The surface this antibody covers on its target, a YdhG-like domain-containing protein from Actinomycetes, runs from the N-terminal helix across a patch of strands and loops rich in methionine and aromatic side chains, ending at a polar, basic edge. All structures and binding effects here are computed, not measured.

Target: MGTVTDYLAAIDDAGRRAALTRVIDLARQVVPDAEEGMGYGMPALRHRGKPLVAVVWAAKHLSVFPFSSAVVDAVAGDLDGFSLSKGTIRFTEDRPVPDAVVARLVRLRADEIEGRR

Starting Fv: VH: DVQLQESGPSLVKPSQTLSLTCSVTGDSVARNTWSWIRKFPGNRLEYMGYVDSSGKTNYNPSLKSRISITRDTSKNQYYLDLNSVTTEDTATYYCANLFKGYWGQGTLVTVSA VL: DIVLTQSPATLSVTPGNSVSLSCRASQSVMAFLHWYQQKSHESPRLLIKFATDSMSGIPSRFSGSGSGTDFTLSINSVETEDFGMYFCQQSGEDTYTFGGGTKLEIK

H: and L: mark heavy- and light-chain residues, numbered sequentially along each chain, and unprefixed residues are the target's. Each design is compared with the baseline, the best so far, and its swaps carry forward only if it beats that baseline.

With H:D52E/H:F99Y, predicted affinity decreases. In CDR-H2, H:Asp52 rests against Thr3, whereas the longer glutamate lies on Gly37 and Met38. In CDR-H3, H:Phe99 sits among Tyr7, Met42, Pro43 and Val56; tyrosine adds a hydrogen bond to Tyr7 but leaves Val56. L:Phe50 also loses Val56, and L:Asp53 its hydrogen bond to His61, so the new bond may not repay the disturbed fit.

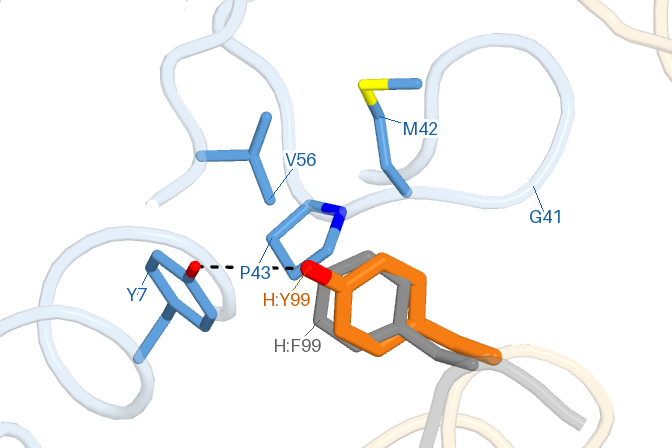
H:F99Y beside Tyr7, Met42, Pro43 and Val56, with the old side chain gray, the new one orange and target residues blue. Here and below, any dashes link polar atoms that lie close in one sampled model; the text follows the consensus of the predictions, so the two can differ.

H:F99L/L:D53N is far inferior by the score. No reliable binding mode emerges, leaving only the old contacts to reason from. Leucine offers the hydrophobic patch less surface than a ring, and asparagine lacks the charge that CDR-L2's L:Asp53 pairs with Arg90. Either could matter.

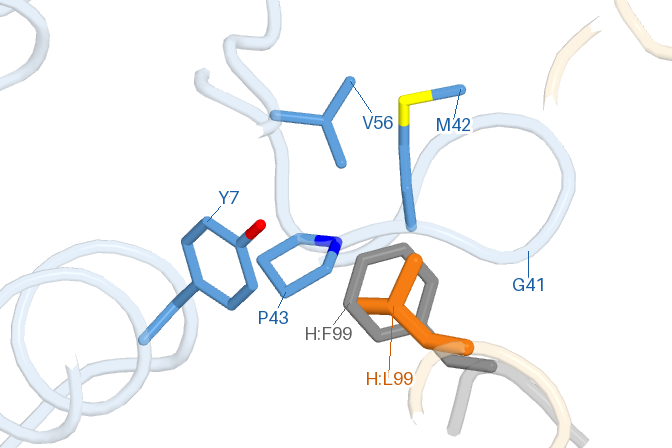
H:F99L with Tyr7, Met42, Pro43 and Val56.

H:S53D alone lowers predicted affinity. The CDR-H2 serine hydrogen-bonds to the Met1 backbone and touches Asp6, while aspartate only leans on Thr3. H:Thr33 and H:Tyr50 also come off Met38, despite some added light-chain contact. A carboxylate near Asp6 plausibly pushes this side of the interface out of place.

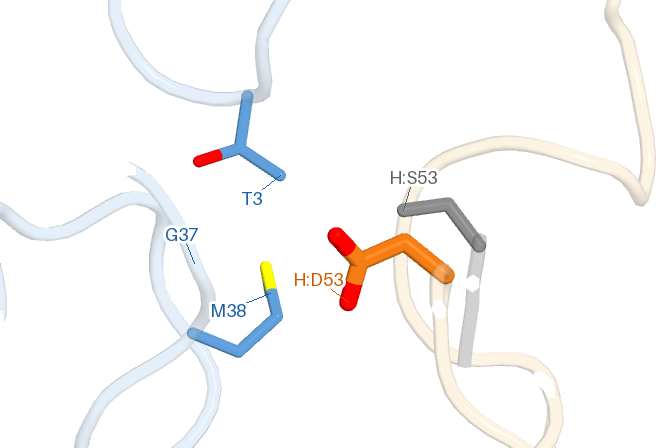
H:S53D near Thr3, Gly37 and Met38, with the old binder laid onto the new pose.

For H:R31G/H:Y50I, predicted affinity drops sharply. The model cannot place the antibody with confidence. Glycine removes the CDR-H1 side chain lying against Asp6, and isoleucine replaces a CDR-H2 ring on Met38, whose sulfur-containing side chain generally pairs well with aromatics.

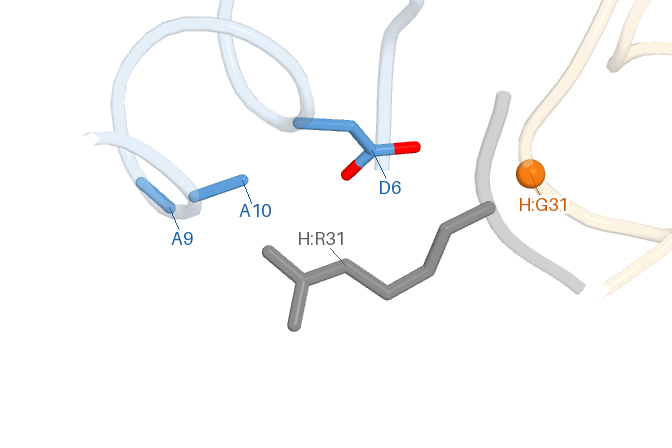
H:R31G beside Asp6, Ala9 and Ala10.

H:R31K/L:G92K increases predicted affinity and becomes the baseline. H:Lys31 keeps arginine's contact with Asp6, along with a positive charge that suits it. In CDR-L3, L:Lys92 lies against Tyr40, which glycine only grazes. H:Ser53 also shifts its hydrogen bond from the Met1 backbone to Asp6. The credit cannot be divided between the swaps.

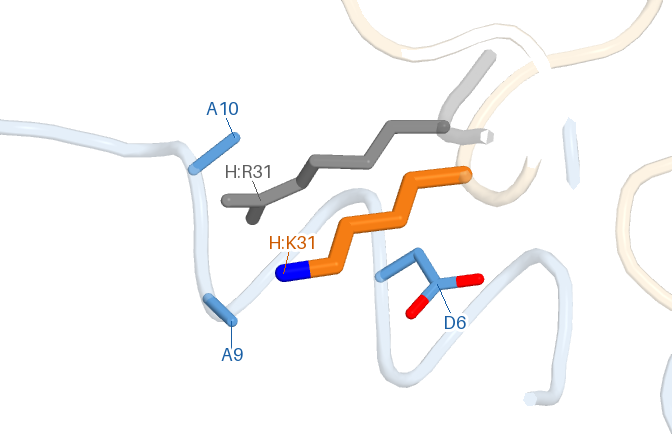
H:R31K beside Asp6, Ala9 and Ala10.

L:A31T/L:Y96Q is superior by the score, and both swaps are kept. The CDR-L1 alanine only skims Ser85, Lys86 and Thr88, but threonine's hydroxyl bonds to Thr88. In CDR-L3, glutamine gives up the tyrosine's hydrogen bond to the Gly41 backbone and most of its contact there. L:Thr52 and L:Asp53 lose their hydrogen bond and salt bridge to Arg90. The Thr88 bond is the visible gain, and the Arg90 links appear dispensable.

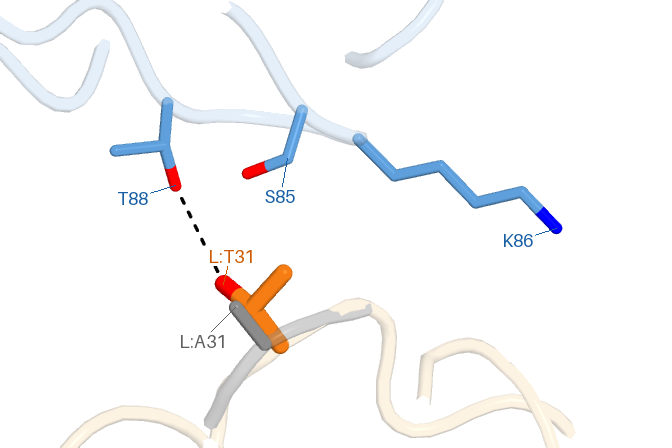
L:A31T with Ser85, Lys86 and Thr88.

H:F99Y/L:F32W brings a large decrease in predicted affinity. Its pose is too uncertain to read. In the baseline, CDR-L1's L:Phe32 nestles against Tyr40, Met42 and Phe65, sharing Met42 with H:Phe99. Enlarging both rings may crowd this hydrophobic center.

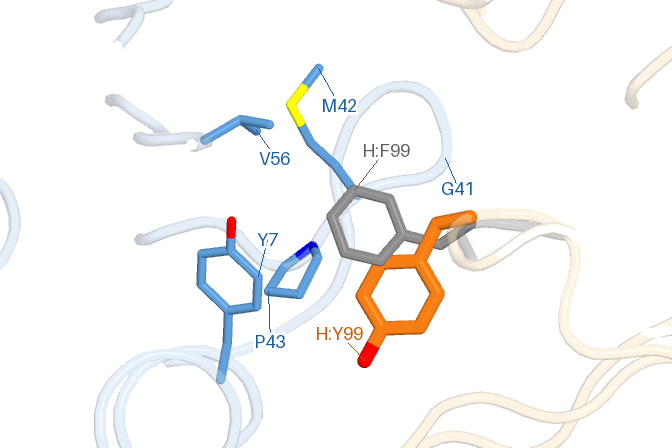
H:F99Y overlaid on the earlier pose, with Tyr7, Met42, Pro43 and Val56.

By the score, L:T52Y/L:D53H is far inferior. Again, no dependable complex is predicted. L:Thr52 only brushes Arg90, but L:Asp53 hydrogen-bonds to His61. Bulky neutral rings may suit this basic edge less well than a small acid does.

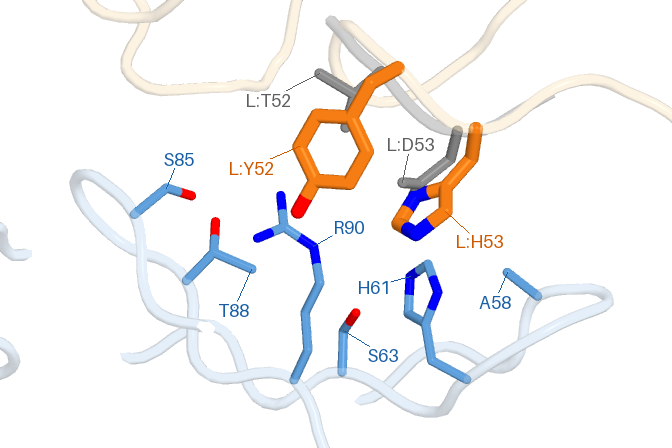
L:T52Y/L:D53H overlaid on the earlier pose, near His61, Ser85 and Arg90.

Under L:F32L, predicted affinity falls steeply. This single swap leaves the model without a convincing pose. Leucine is still hydrophobic, so the inference is that the Tyr40, Met42 and Phe65 patch needs the breadth and flatness of an aromatic ring.

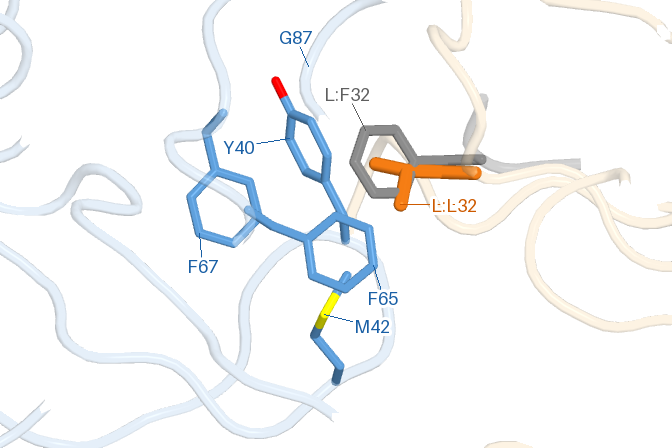
L:F32L overlaid on the earlier pose, among Tyr40, Met42, Phe65 and Phe67.

H:S54V/L:T52Y comes out inferior by the score. CDR-H2's H:Val54 scarcely reaches Met1, like the serine before it, and L:Tyr52 only grazes Ser85 and Arg90. L:Asp53 gains contact with Ala58, but H:Asp52 leaves Thr3 and H:Ser53 loses its bond to Asp6. A pose survives with L:Tyr52 here, hinting that L:D53H contributes to the earlier, larger loss.

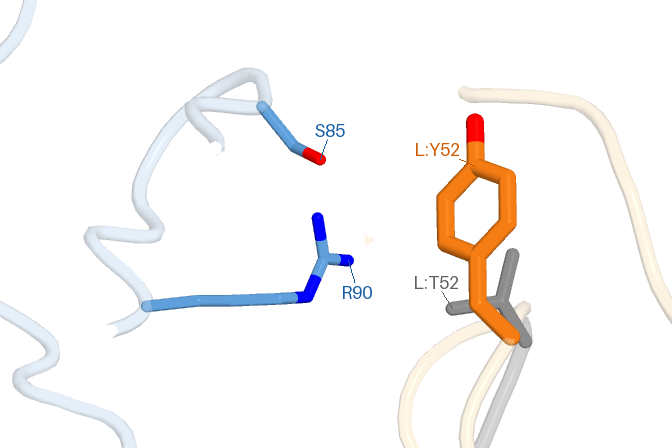
L:T52Y beside Ser85 and Arg90.

Predicted affinity decreases greatly with H:F99Y/L:S91Y. The new contacts cannot be established. In CDR-L3, L:Ser91 hydrogen-bonds to the Tyr40 backbone, a close approach that a large ring probably cannot copy. Every design with H:F99Y loses ground, though each carries another swap too.

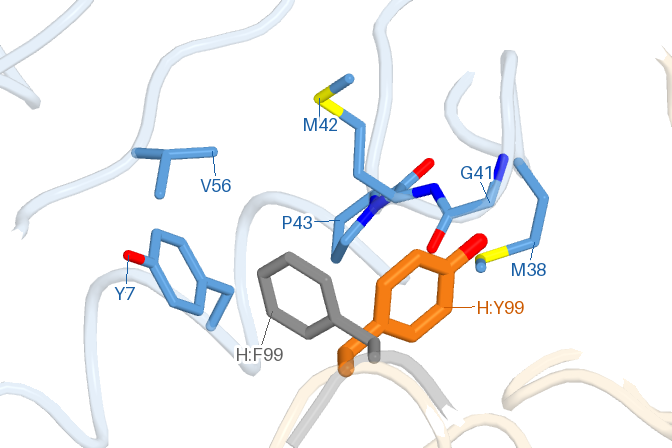
H:F99Y overlaid on the earlier pose, with Tyr7, Met38, Met42, Pro43 and Val56.

L:S91E by itself is far inferior by the score. Glutamate presses against Tyr40 and Gly41 but forfeits serine's hydrogen bond to the backbone. Across the interface, H:Lys31 leaves Asp6 and H:Ser53 loses a bond to the Thr3 backbone. As with tyrosine, a larger side chain seems a poor substitute for the small hydroxyl.

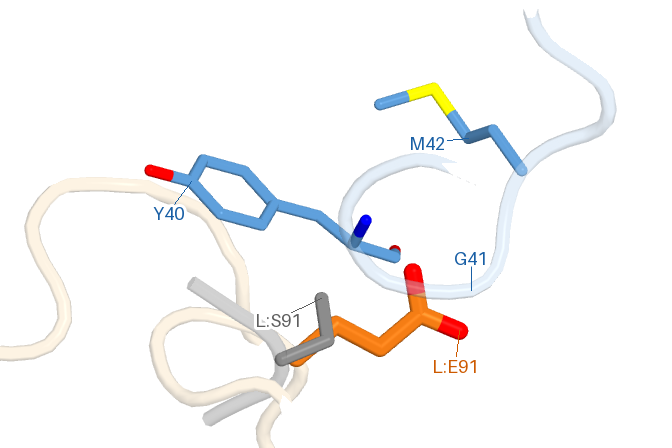
L:S91E against Tyr40, Gly41 and Met42.

With L:T95G, predicted affinity increases, giving a new baseline. Neither residue at this CDR-L3 position makes lasting contact with the target, so direct contacts do not explain the gain. Elsewhere, L:Phe32 picks up Phe67 and the framework residue L:Ser67 meets Lys86. Glycine may let the light chain settle more closely.

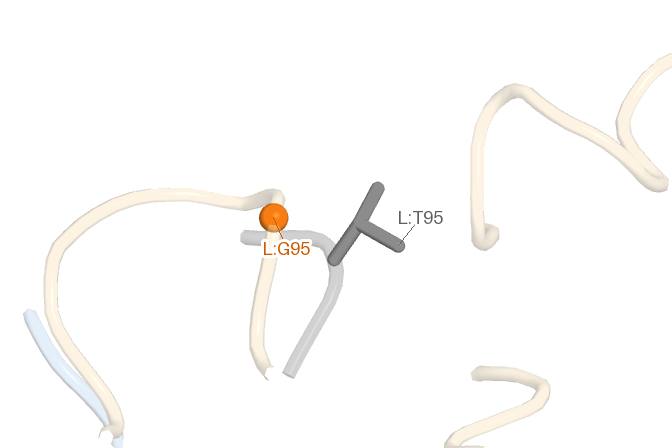
L:T95G, with no target residue close enough to be drawn.

H:Y50I/L:T31A cuts predicted affinity substantially. Isoleucine fails to keep the tyrosine's hold on Met38. Alanine loses the Thr88 hydrogen bond, although its backbone bonds to that of Lys86. Both designs containing H:Y50I fare much worse, which suggests the ring matters without isolating its effect.

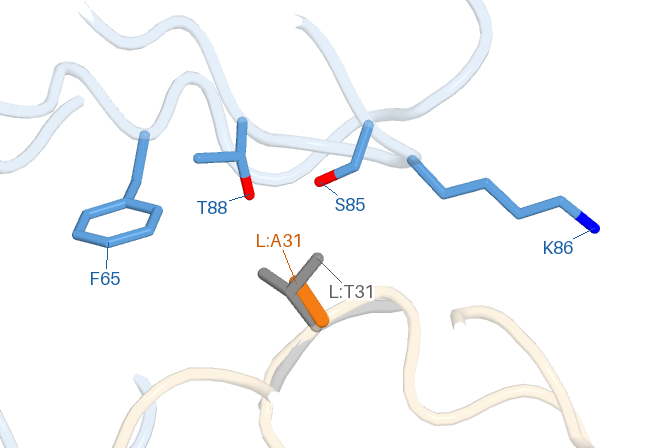
L:T31A near Phe65, Ser85, Lys86 and Thr88.

H:T33S/L:K92G is superior by the score and is adopted. In CDR-H1, the smaller serine keeps threonine's contact with Met38. Restoring L:Gly92 gives up most of lysine's contact with Tyr40, but its neighbors take over: L:Ser91 rests on Tyr40, while L:Glu93 hydrogen-bonds to the Tyr40 backbone and forms a salt bridge with Arg46. Removing the lysine may free that glutamate, though the two swaps are not tested separately.

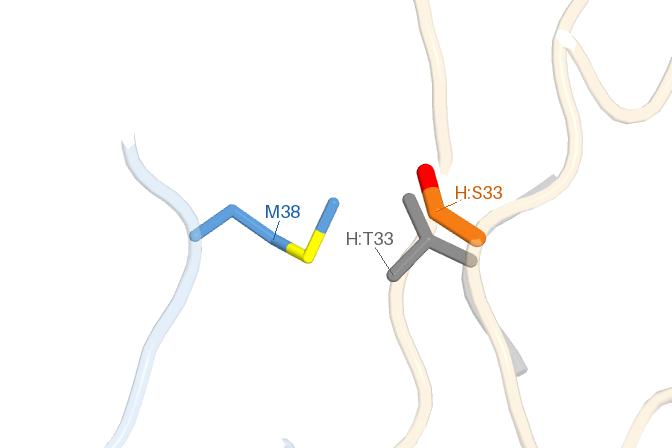
H:T33S beside Met38.

That design is the best overall, with a confidently modelled interface and predicted affinity far above the start. It carries H:R31K/H:T33S/L:A31T/L:T95G/L:Y96Q.

Final Fv: VH: DVQLQESGPSLVKPSQTLSLTCSVTGDSVAKNSWSWIRKFPGNRLEYMGYVDSSGKTNYNPSLKSRISITRDTSKNQYYLDLNSVTTEDTATYYCANLFKGYWGQGTLVTVSA VL: DIVLTQSPATLSVTPGNSVSLSCRASQSVMTFLHWYQQKSHESPRLLIKFATDSMSGIPSRFSGSGSGTDFTLSINSVETEDFGMYFCQQSGEDGQTFGGGTKLEIK

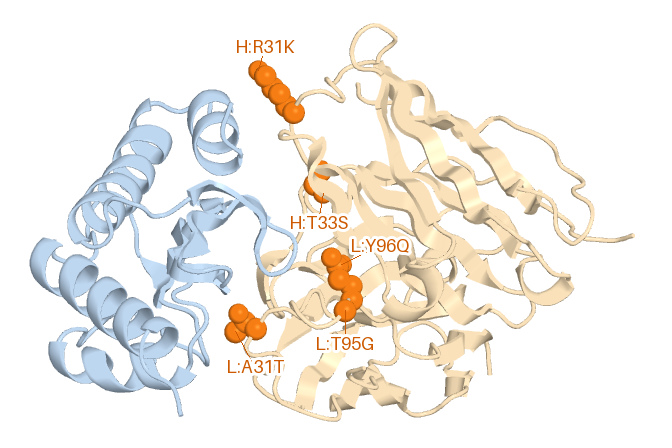
The final complex, with the target pale blue, the binder pale orange and side chains that differ from the start as orange spheres.

The predictions favor an aromatic core around Met42: H:Phe99 toward Tyr7, Pro43 and Val56, and L:Phe32 toward Tyr40, Phe65 and Phe67. The unvaried L:Phe50 sits alongside, and H:Tyr50 covers Met38. Around that core they favor small hydroxyl side chains, with L:Ser91 at the Tyr40 backbone and L:Thr31 at Thr88. Charges complement the rim, with H:Lys31 by Asp6, L:Asp53 by His61 and L:Glu93 at Arg46, and CDR-L3 does well with glycine at L:92 and L:95.

The clearest things to avoid, from single swaps, are leucine at L:32, glutamate at L:91 and aspartate at H:53. Paired swaps also argue, less firmly, against resizing the core rings, replacing H:Tyr50 or L:Asp53, and adding bulk at L:52.